Client: What is the target, and where is its site?

Consultant: It is a DNA polymerase beta domain protein region from Burkholderiales, possibly one domain of a larger protein. The site spans helical surface and an adjoining loop and strand.

Client: The target sequence is MGMLDTEVSTAIQAFLVKARRVMPIERAFVYGSRARGDARPDSDVDVAVILPGTRGDLIETQRTLSNTAFDVLLETGQLVSPTPIWEEDWEHPEHYTNPRFIKNVRRDGIPV

My starting antibody Fv, numbered sequentially along each chain, is VH: EVKLQESGPSLVKPSQTLSLTCSVTGDSITFFAVSWIRQFPGNRLEYMGFVGSGGYENYNPSLKSRISITRDTSKNQYYLDLNSVTTEDTAVYYCANTKNDYWGQGTTVTVSS VL: DIELTQSPATLSVTPGNSVSISCRASQSILEILGRNKLFWYQQKSHESPRLLIKYATELQSGIPSRFSGSGSGTDFTLSINSVETEDLAVYFCQQMSPKPFTFGGGTKLEIK

This is the structural model for those sequences.
């Protein structure tokens, strides 16, 4: 949060507030270019969203998060690009289709 | 259920400022922004704009020099000010949430001497 | 600005028949998170517009299934299967992809 500009931080909080009204989000992390510090002004805000339990319906979850992100885009001008990760995969990356992605988020992600 | 209601004067003189209020019930405007949209005689719709979180402005460029949108969260109201009106600003004025799935009933404003 | 051209300007239809209304954009409507930011509205006489279709293809909650949307890029269509007398209205498309947000000029559906 302290390494992110105010406009981006506002968008992330708006997204999390809205998303938590429709699903239980345990934790979230900014990753990608915004976390590395090499984002362009028009770059998306990549956010990993940690959900409780075992993997649920990925397609439906992504649809819900995408609809929430569009609401945030309308209200803030920032596009949040959400990626759901269930706690089981977060705690056991070796079972995930792309274990390196989870490991990179754990290493480099900015908690929000 | 979310409800929006426009209010303000129905007659404004040219060169004056048109000021309208959008009152929201059923949810807090902390959680969504309100857009202003107007409909001219002959049915044409024009998106006017909104102001959202962090002061983010989305104004129609044709109105940018004349429009101001503000809010009072304690009253759960949005406000539209349109400066220097002419007869061409005669329209029905709506407020709606930014996704446009809740609309007010509209208020007719006539700009005339 | 993106200009949205609706055609036809007026339709007359016998109840039970199907109709299609076209919305053509002067430039491509951006896809954000896999969705076209194109929306359809119905406005009955003396009423506010009502949202019918969001993201070009998704039916709004509470809207009859005889309404549907299709298209991408620059060409979009609202379809009404088995038109009913209560469908007498003006129909508008709207884009929210690049700013400013713009509406089509409307299509008046008349019932024979």
């Amino acid at each position: 949060m302290g390494m992110l500009d105010t406009e981006v931080s506002t968008a992330i909080q708006a997204f999390l507030v809205k998303a938590r009204r429709v699903m239980p989000i345990e934790r979230a992390f900014v990753y990608g270019s915004r976390a590395r510090g090499d984002a362009r002004p028009d770059s998306d805000v990549d956010v990993a969203v940690i959900l409780p339990g075992t993997r649920g319906d990925l397609i439906e979850t992504q649809r819900t998060l995408s609809n929430t992100a569009f609401d945030v885009l309308l209200e803030t001008g920032q596009l949040v690009s959400p990626t759901p990760i269930w706690e089981e995969d977060w705690e056991h990356p070796e079972h995930y289709t792309n274990p390196r992605f989870i490991k990179n988020v754990r290493r480099d992600g900015i908690p929000v | 259920e979310v409800k929006l209601q426009e209010s303000g004067p129905s007659l404004v003189k040219p060169s004056q400022t048109l000021s309208l209020t959008c009152s929201v019930t059923g949810d807090s405007i902390t959680f969504f922004a309100v857009s202003w949209i107007r409909q001219f005689p002959g049915n044409r719709l024009e998106y006017m704009g909104f102001v959202g979180s962090g002061g983010y402005e989305n104004y129609n460029p044709s109105l940018k020099s004349r429009i101001s949108i503000t809010r009072d969260t304690s009253k759960n109201q949005y406000y539209l000010d349109l400066n220097s009106v002419t007869t061409e600003d005669t329209a029905v004025y709506y407020c709606a949430n930014t996704k446009n799935d809740y609309w007010g009933q509209g208020t007719t404003v006539t700009v005339s001497s | 600005d993106i200009e949205l051209t609706q055609s036809p300007a007026t339709l007359s239809v016998t109840p039970g028949n199907s109709v299609s209304i076209s919305c053509r954009a002067s430039q491509s409507i951006l896809e954000i998170l896999g969705r076209n930011k194109l929306f359809w509205y119905q406005q009955k006489s003396h009423e506010s517009p009502r949202l019918l279709i969001k993201y070009a293809t998704e039916l709004q909650s509470g809207i009859p299934s005889r309404f549907s949307g299709s298209g991408s890029g620059t060409d979009f269509t609202l379809s009404i299967n088995s038109v009913e007398t209560e469908d007498l209205a003006v129909y508008f498309c709207q884009q929210m992809s690049p700013k400013p947000f713009t509406f089509g000029g409307g299509t008046k559906l008349e019932i024979k």

Consultant: Every structure and binding change here is computed, with nothing measured at the bench. Each step is compared with the parent, the best design so far.

Client: The first step is heavy Tyr56Asn, in CDR-H2. The start has no reliable pose, so the tyrosine's contacts are unknown. Is predicted binding preserved, improved or reduced?

Consultant: Reduced. The variant has no reliable pose either, so contacts cannot explain it. The start remains the parent.

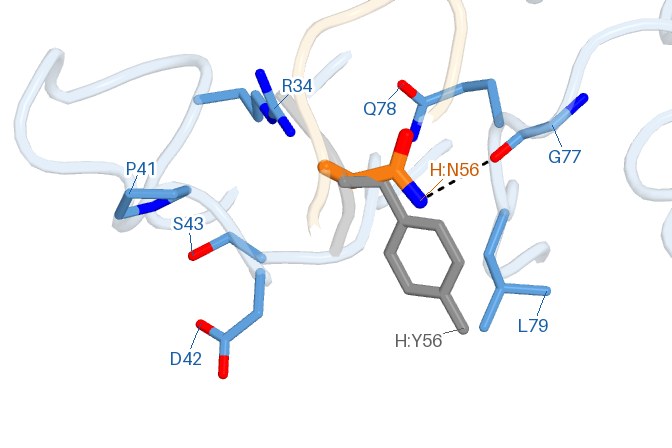
Heavy Tyr56Asn near target Gly77, Gln78 and Leu79, with the old binder laid onto the new pose, the old side chain gray, the new orange and the target's residues blue. The close-ups each come from a single predicted structure, whose polar contacts are dashed; the text goes by what most predictions agree on, which may be fewer bonds.

Client: Would you expect heavy Ser53Ile + Lys99Asn, in CDR-H2 and CDR-H3 of that unplaced binder, to loosen its hold?

Consultant: No, the predicted hold tightens, and both carry forward. A pose emerges in which Ile53 rests against target Thr10 and forms a backbone-to-backbone hydrogen bond with Glu75, while Asn99 hydrogen-bonds to target Asp71. Added nonpolar surface and a short polar partner may both help, but their shares cannot be separated.

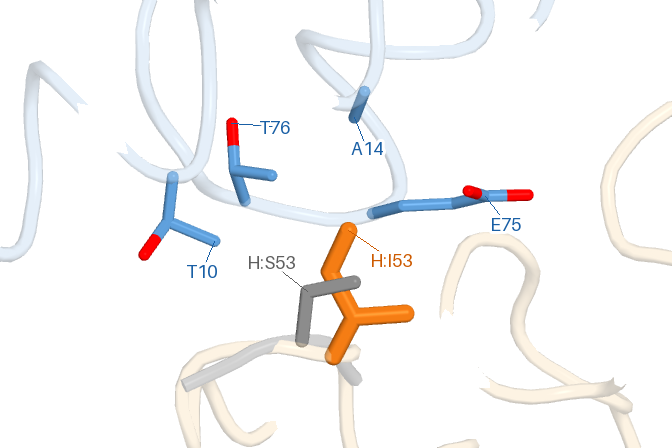
Heavy Ser53Ile with target Thr10, Ala14, Glu75 and Thr76.

Client: Light Lys37, in CDR-L1, lies against target Phe70. Does Lys37Val improve complementarity?

Consultant: Yes, predicted binding improves, and Val37 stays. It keeps the Phe70 contact, although light Glu58 slips off target Arg63. A compact hydrocarbon probably suits the aromatic ring better than a flexible, charged chain.

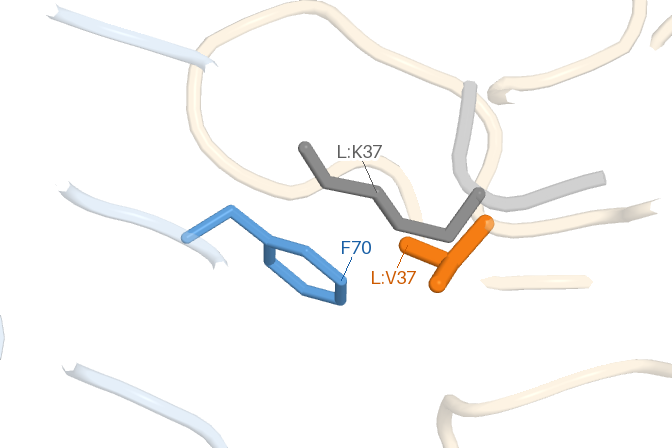
Light Lys37Val beside target Phe70.

Client: I'd welcome your opinion on whether heavy Tyr56Ser + light Leu33Ser pushes affinity up or down. The tyrosine covers target Glu75, Thr76 and Gly77; the leucine, in CDR-L1, meets target Ser66 and Leu79.

Consultant: Sharply down, by prediction, so the parent stands. The binder can no longer be placed with confidence. Serine probably leaves too little surface to fill these spots, though neither mutation can be blamed alone.

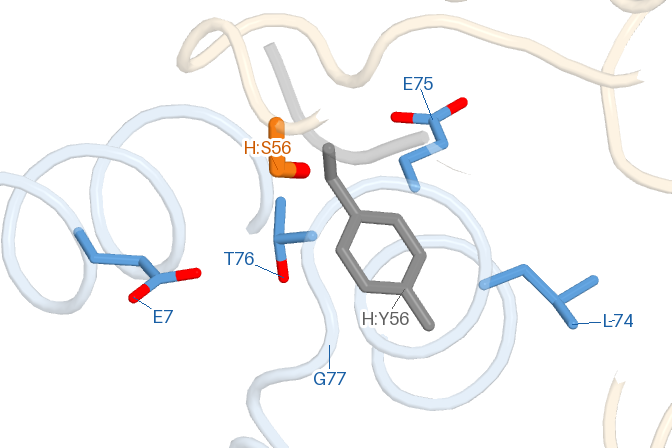
Heavy Tyr56Ser with target Glu75, Thr76 and Gly77.

Client: Heavy Gly54, in CDR-H2, only grazes target Thr10. What does Gly54Lys do to the strength of the complex?

Consultant: Nothing notable in the prediction, and it is not kept. Lys54 settles against Thr10 as heavy Ile53 leaves it, which may be an even trade. Heavy Ala33 also gains a backbone hydrogen bond to target Glu75, heavy Thr98 reaches Leu74 and light Glu58 regains Arg63, without evident benefit.

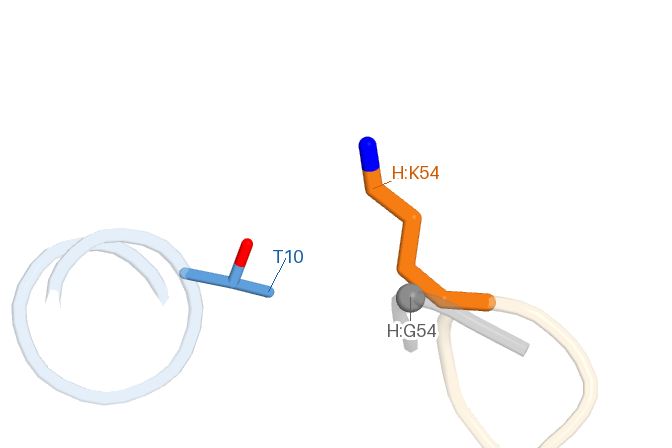
Heavy Gly54Lys beside target Thr10.

Client: Light Tyr55, in CDR-L2, leans on target Asn67 and Phe70. Is binding preserved, improved or reduced following Tyr55Lys?

Consultant: Predicted binding is reduced, so the tyrosine stays. Lys55 hydrogen-bonds to Asn67 and still touches Phe70. Elsewhere, heavy Ile53 gains target Thr76 and light Phe101 loses target Leu74. A thin chain probably replaces a broad ring poorly, even with a hydrogen bond.

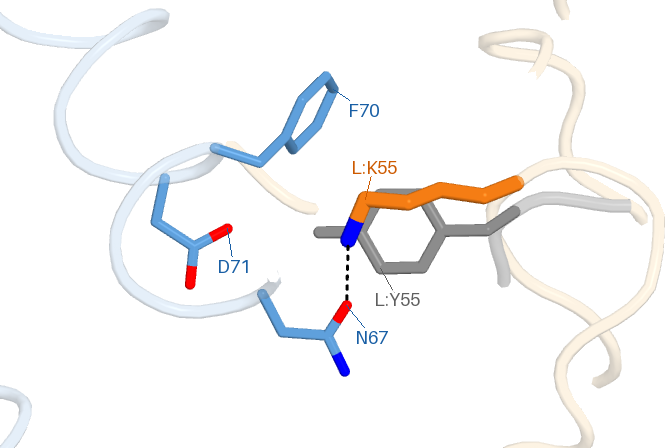
Light Tyr55Lys with target Asn67, Phe70 and Asp71.

Client: Light Arg35, in CDR-L1, hydrogen-bonds to target Asn67. Would you expect Arg35Leu to loosen the hold?

Consultant: No, it is predicted to tighten, and Leu35 joins the parent. The hydrogen bond gives way to packing against target Ser66. Leucine may be cheaper to bury, and it removes a positive charge from the neighborhood of target Arg63.

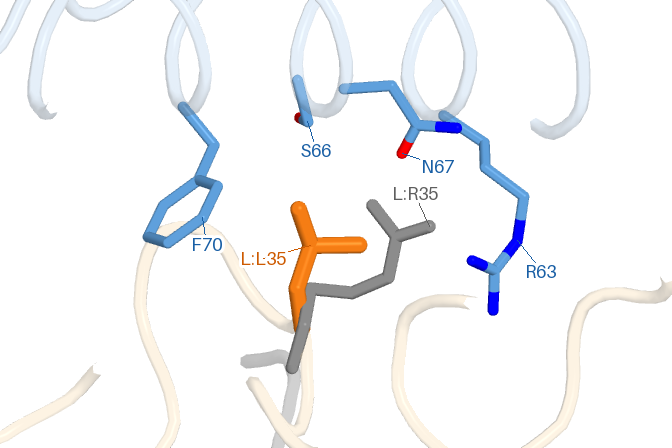
Light Arg35Leu with target Arg63, Ser66 and Asn67.

Client: Heavy Asn99 sits against target Asp71 and hydrogen-bonds to it. Does Asn99Phe improve complementarity?

Consultant: No, predicted binding worsens greatly, and the parent is unchanged. Phe99 still touches Asp71 but cannot form that hydrogen bond. Covering a carboxylate with a nonpolar ring likely costs it water without supplying a replacement partner.

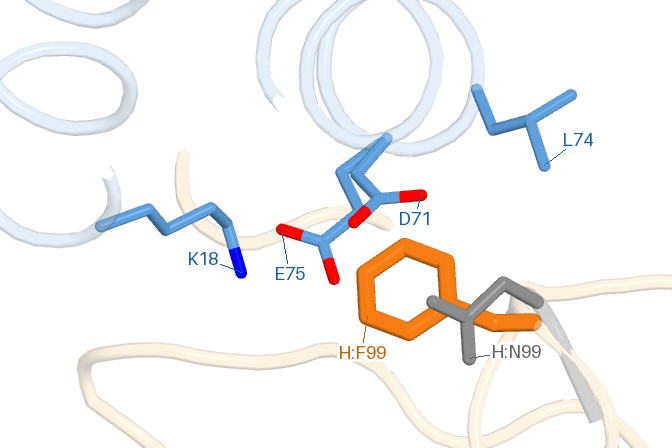
Heavy Asn99Phe with target Asp71, Leu74 and Glu75.

Client: In your opinion, does heavy Gly54Lys + light Glu58Gln push affinity up or down? The glycine still just brushes target Thr10, and the glutamate, in CDR-L2, hydrogen-bonds to target Asn67.

Consultant: Up, in the prediction, and both are adopted. Lys54 lies against Thr10, while Gln58 keeps the Asn67 bond and adds contact with target Arg63. Light Ile32 shifts from target Leu73 to Leu79, and heavy Asn99 loses its packing against Asp71. Gly54Lys alone made little difference earlier, which hints at the glutamine, perhaps because a neutral amide is easier to bury. That was a different parent, however, so the credit is uncertain.

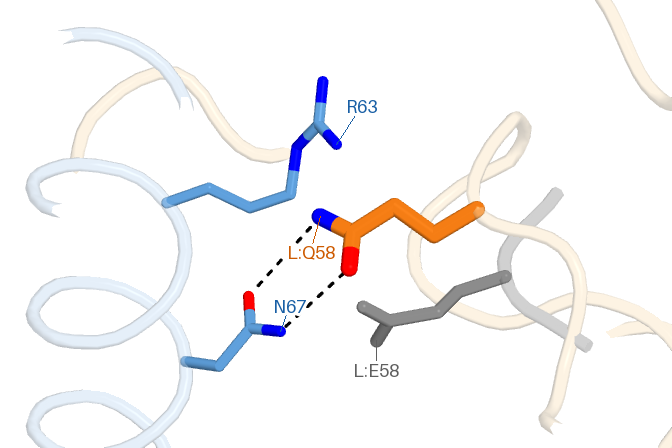
Light Glu58Gln with target Arg63 and Asn67.

Client: On this parent, light Tyr55 still rests on target Asn67 and Phe70. What does Tyr55Lys do to the complex now?

Consultant: The model has it weakening greatly, so it is dropped. This time no dependable pose remains. The ring again seems to matter, though the contacts don't explain why the penalty is larger.

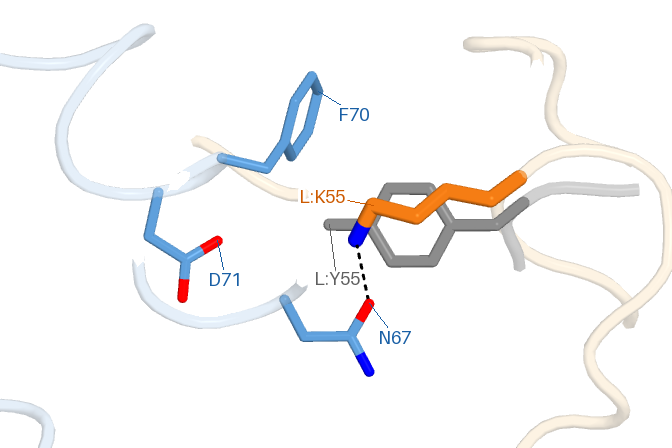
Light Tyr55Lys on this parent, with target Asn67, Phe70 and Asp71.

Client: Heavy Lys54 touches target Thr10, and heavy Tyr56 spans target Glu75 to Gly77. Is binding preserved, improved or reduced following Lys54Gln + Tyr56Ala?

Consultant: Reduced, as computed, and neither is kept. Gln54 touches Thr10 and Glu7, hydrogen-bonding to the latter's backbone, but Ala56 makes no lasting contact. Heavy Phe31 moves from target Arg21 to Gln13 and Ala14, and light Ile32 and Leu33 lose target Leu79 and Ser81 respectively. Losing the tyrosine is a plausible cause, since every variant replacing it has fared worse, but this pair does not isolate it.

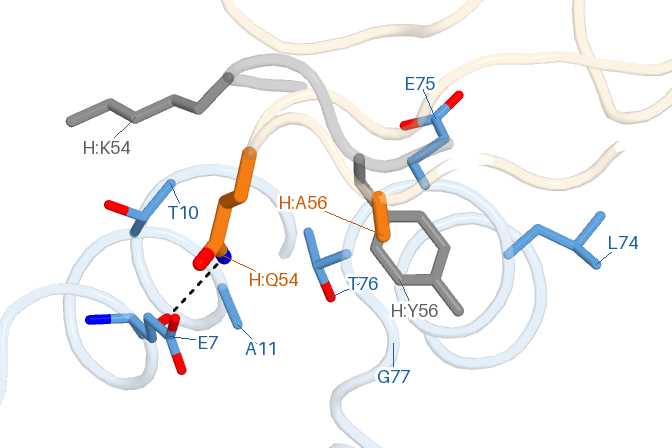
Heavy Lys54Gln + Tyr56Ala with target Glu7, Thr10, Glu75, Thr76 and Gly77.

Client: Light Lys54, a framework residue, hardly reaches target Asn67, while its neighbor Tyr55 contacts Asn67 and Phe70. Would you expect Lys54Tyr + Tyr55Asn to loosen the hold?

Consultant: Yes, the modelled hold loosens greatly, and the parent stays. No trustworthy pose survives. A tyrosine one position earlier apparently cannot stand in for Tyr55, although the framework mutation could do harm of its own.

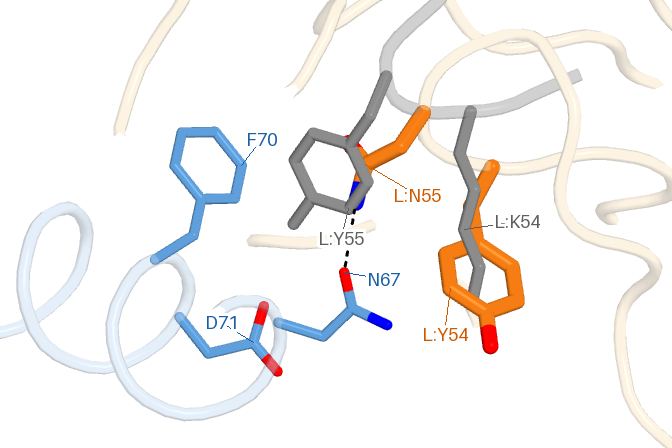
Light Lys54Tyr + Tyr55Asn with target Asn67, Phe70 and Asp71.

Client: Light Leu33 nestles among target Ser66, Ala69, Leu79 and Ser81. Does Leu33Thr improve complementarity?

Consultant: No, predicted binding is far worse, so leucine remains. This mutation alone leaves the binder without a convincing pose. Threonine is shorter and more polar, and probably cannot fill the space between helix and strand. That also fits the earlier result with serine here.

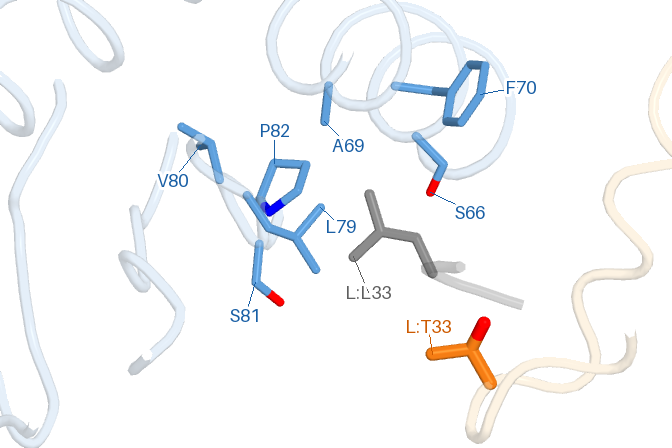
Light Leu33Thr laid onto the parent's pose, with target Ser66, Ala69, Leu79 and Ser81.

Client: Heavy Ala33, in CDR-H1, touches target Glu75 and bonds to it through the backbone; heavy Asp101, in CDR-H3, has no stable target contact. Do you think Ala33Gly + Asp101Gly pushes affinity up or down?

Consultant: The prediction is up, and both carry forward. Gly33 keeps the backbone hydrogen bond, while Gly101 still makes no steady contact. Heavy Ile53 gains a backbone hydrogen bond to Glu75, heavy Asn99 reaches target Leu74 and light Ile32 regains target Leu73. The glycines may let the loops settle closer, or losing a negative charge may suit this acidic patch; their effects cannot be separated.

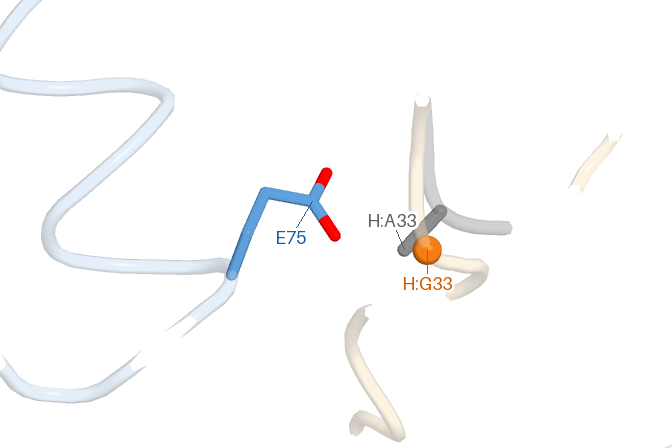
Heavy Ala33Gly beside target Glu75.

Client: Heavy Asn99 now hydrogen-bonds to target Asp71 and touches Leu74. What does Asn99Gly do to the strength of the complex?

Consultant: It weakens the predicted complex, so asparagine stays. Gly99 has no persistent target contact, and heavy Ile53 loses its backbone bond to Glu75. With both phenylalanine and glycine faring worse, this position seems to need a polar partner for Asp71.

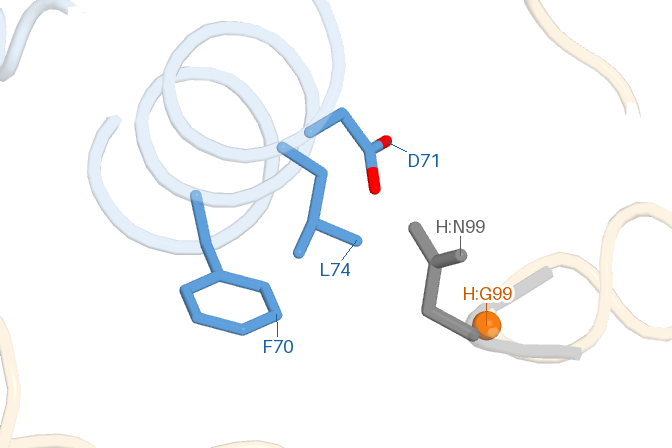
Heavy Asn99Gly with target Phe70, Asp71 and Leu74.

Client: Which design comes out best overall?

Consultant: The one carrying heavy Ala33Gly + Ser53Ile + Gly54Lys + Lys99Asn + Asp101Gly and light Arg35Leu + Lys37Val + Glu58Gln. It is predicted to bind far better than the start, with a confidently modelled interface.

Its sequence is VH: EVKLQESGPSLVKPSQTLSLTCSVTGDSITFFGVSWIRQFPGNRLEYMGFVGIKGYENYNPSLKSRISITRDTSKNQYYLDLNSVTTEDTAVYYCANTNNGYWGQGTTVTVSS VL: DIELTQSPATLSVTPGNSVSISCRASQSILEILGLNVLFWYQQKSHESPRLLIKYATQLQSGIPSRFSGSGSGTDFTLSINSVETEDLAVYFCQQMSPKPFTFGGGTKLEIK

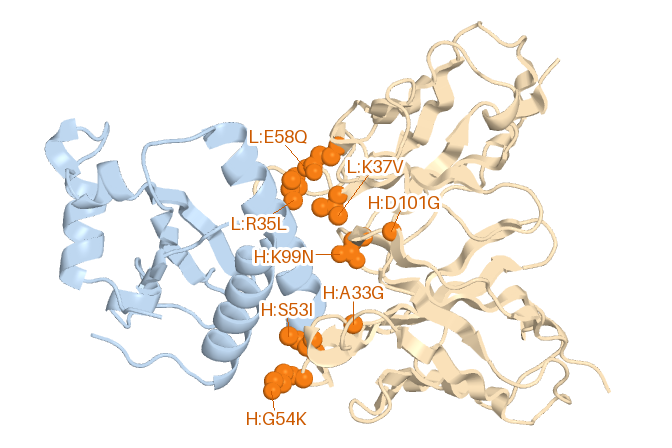
The whole final complex, with the target pale blue, the binder pale orange and side chains that differ from the start as orange spheres.

Client: So what does this target want from a binder?

Consultant: The predictions favor nonpolar cover around target Phe70, supplied by light Ile32, Val37 and the ring of Tyr55. They favor leucine at light 33, between target Ala69 and Leu79, and at light 35, against Ser66. Target Leu74 is covered by heavy Phe50 and light Met96 and Phe101, though none of those was varied.

Among polar contacts, they favor a small amide at heavy 99 for target Asp71, and possibly a neutral amide at light 58 for Asn67. Target Glu75 takes backbone hydrogen bonds from heavy Gly33 and Ile53, with heavy Tyr56 lying across it, Thr76 and Gly77. At the edge, also unvaried, heavy Asp27 forms a salt bridge with target Arg21, and heavy Phe31 meets Val17, Lys18 and Arg21.

They disfavor small polar residues at light 33, replacing the tyrosines at light 55 and heavy 56, lysine beside target Phe70, and either a nonpolar ring or a missing side chain opposite Asp71.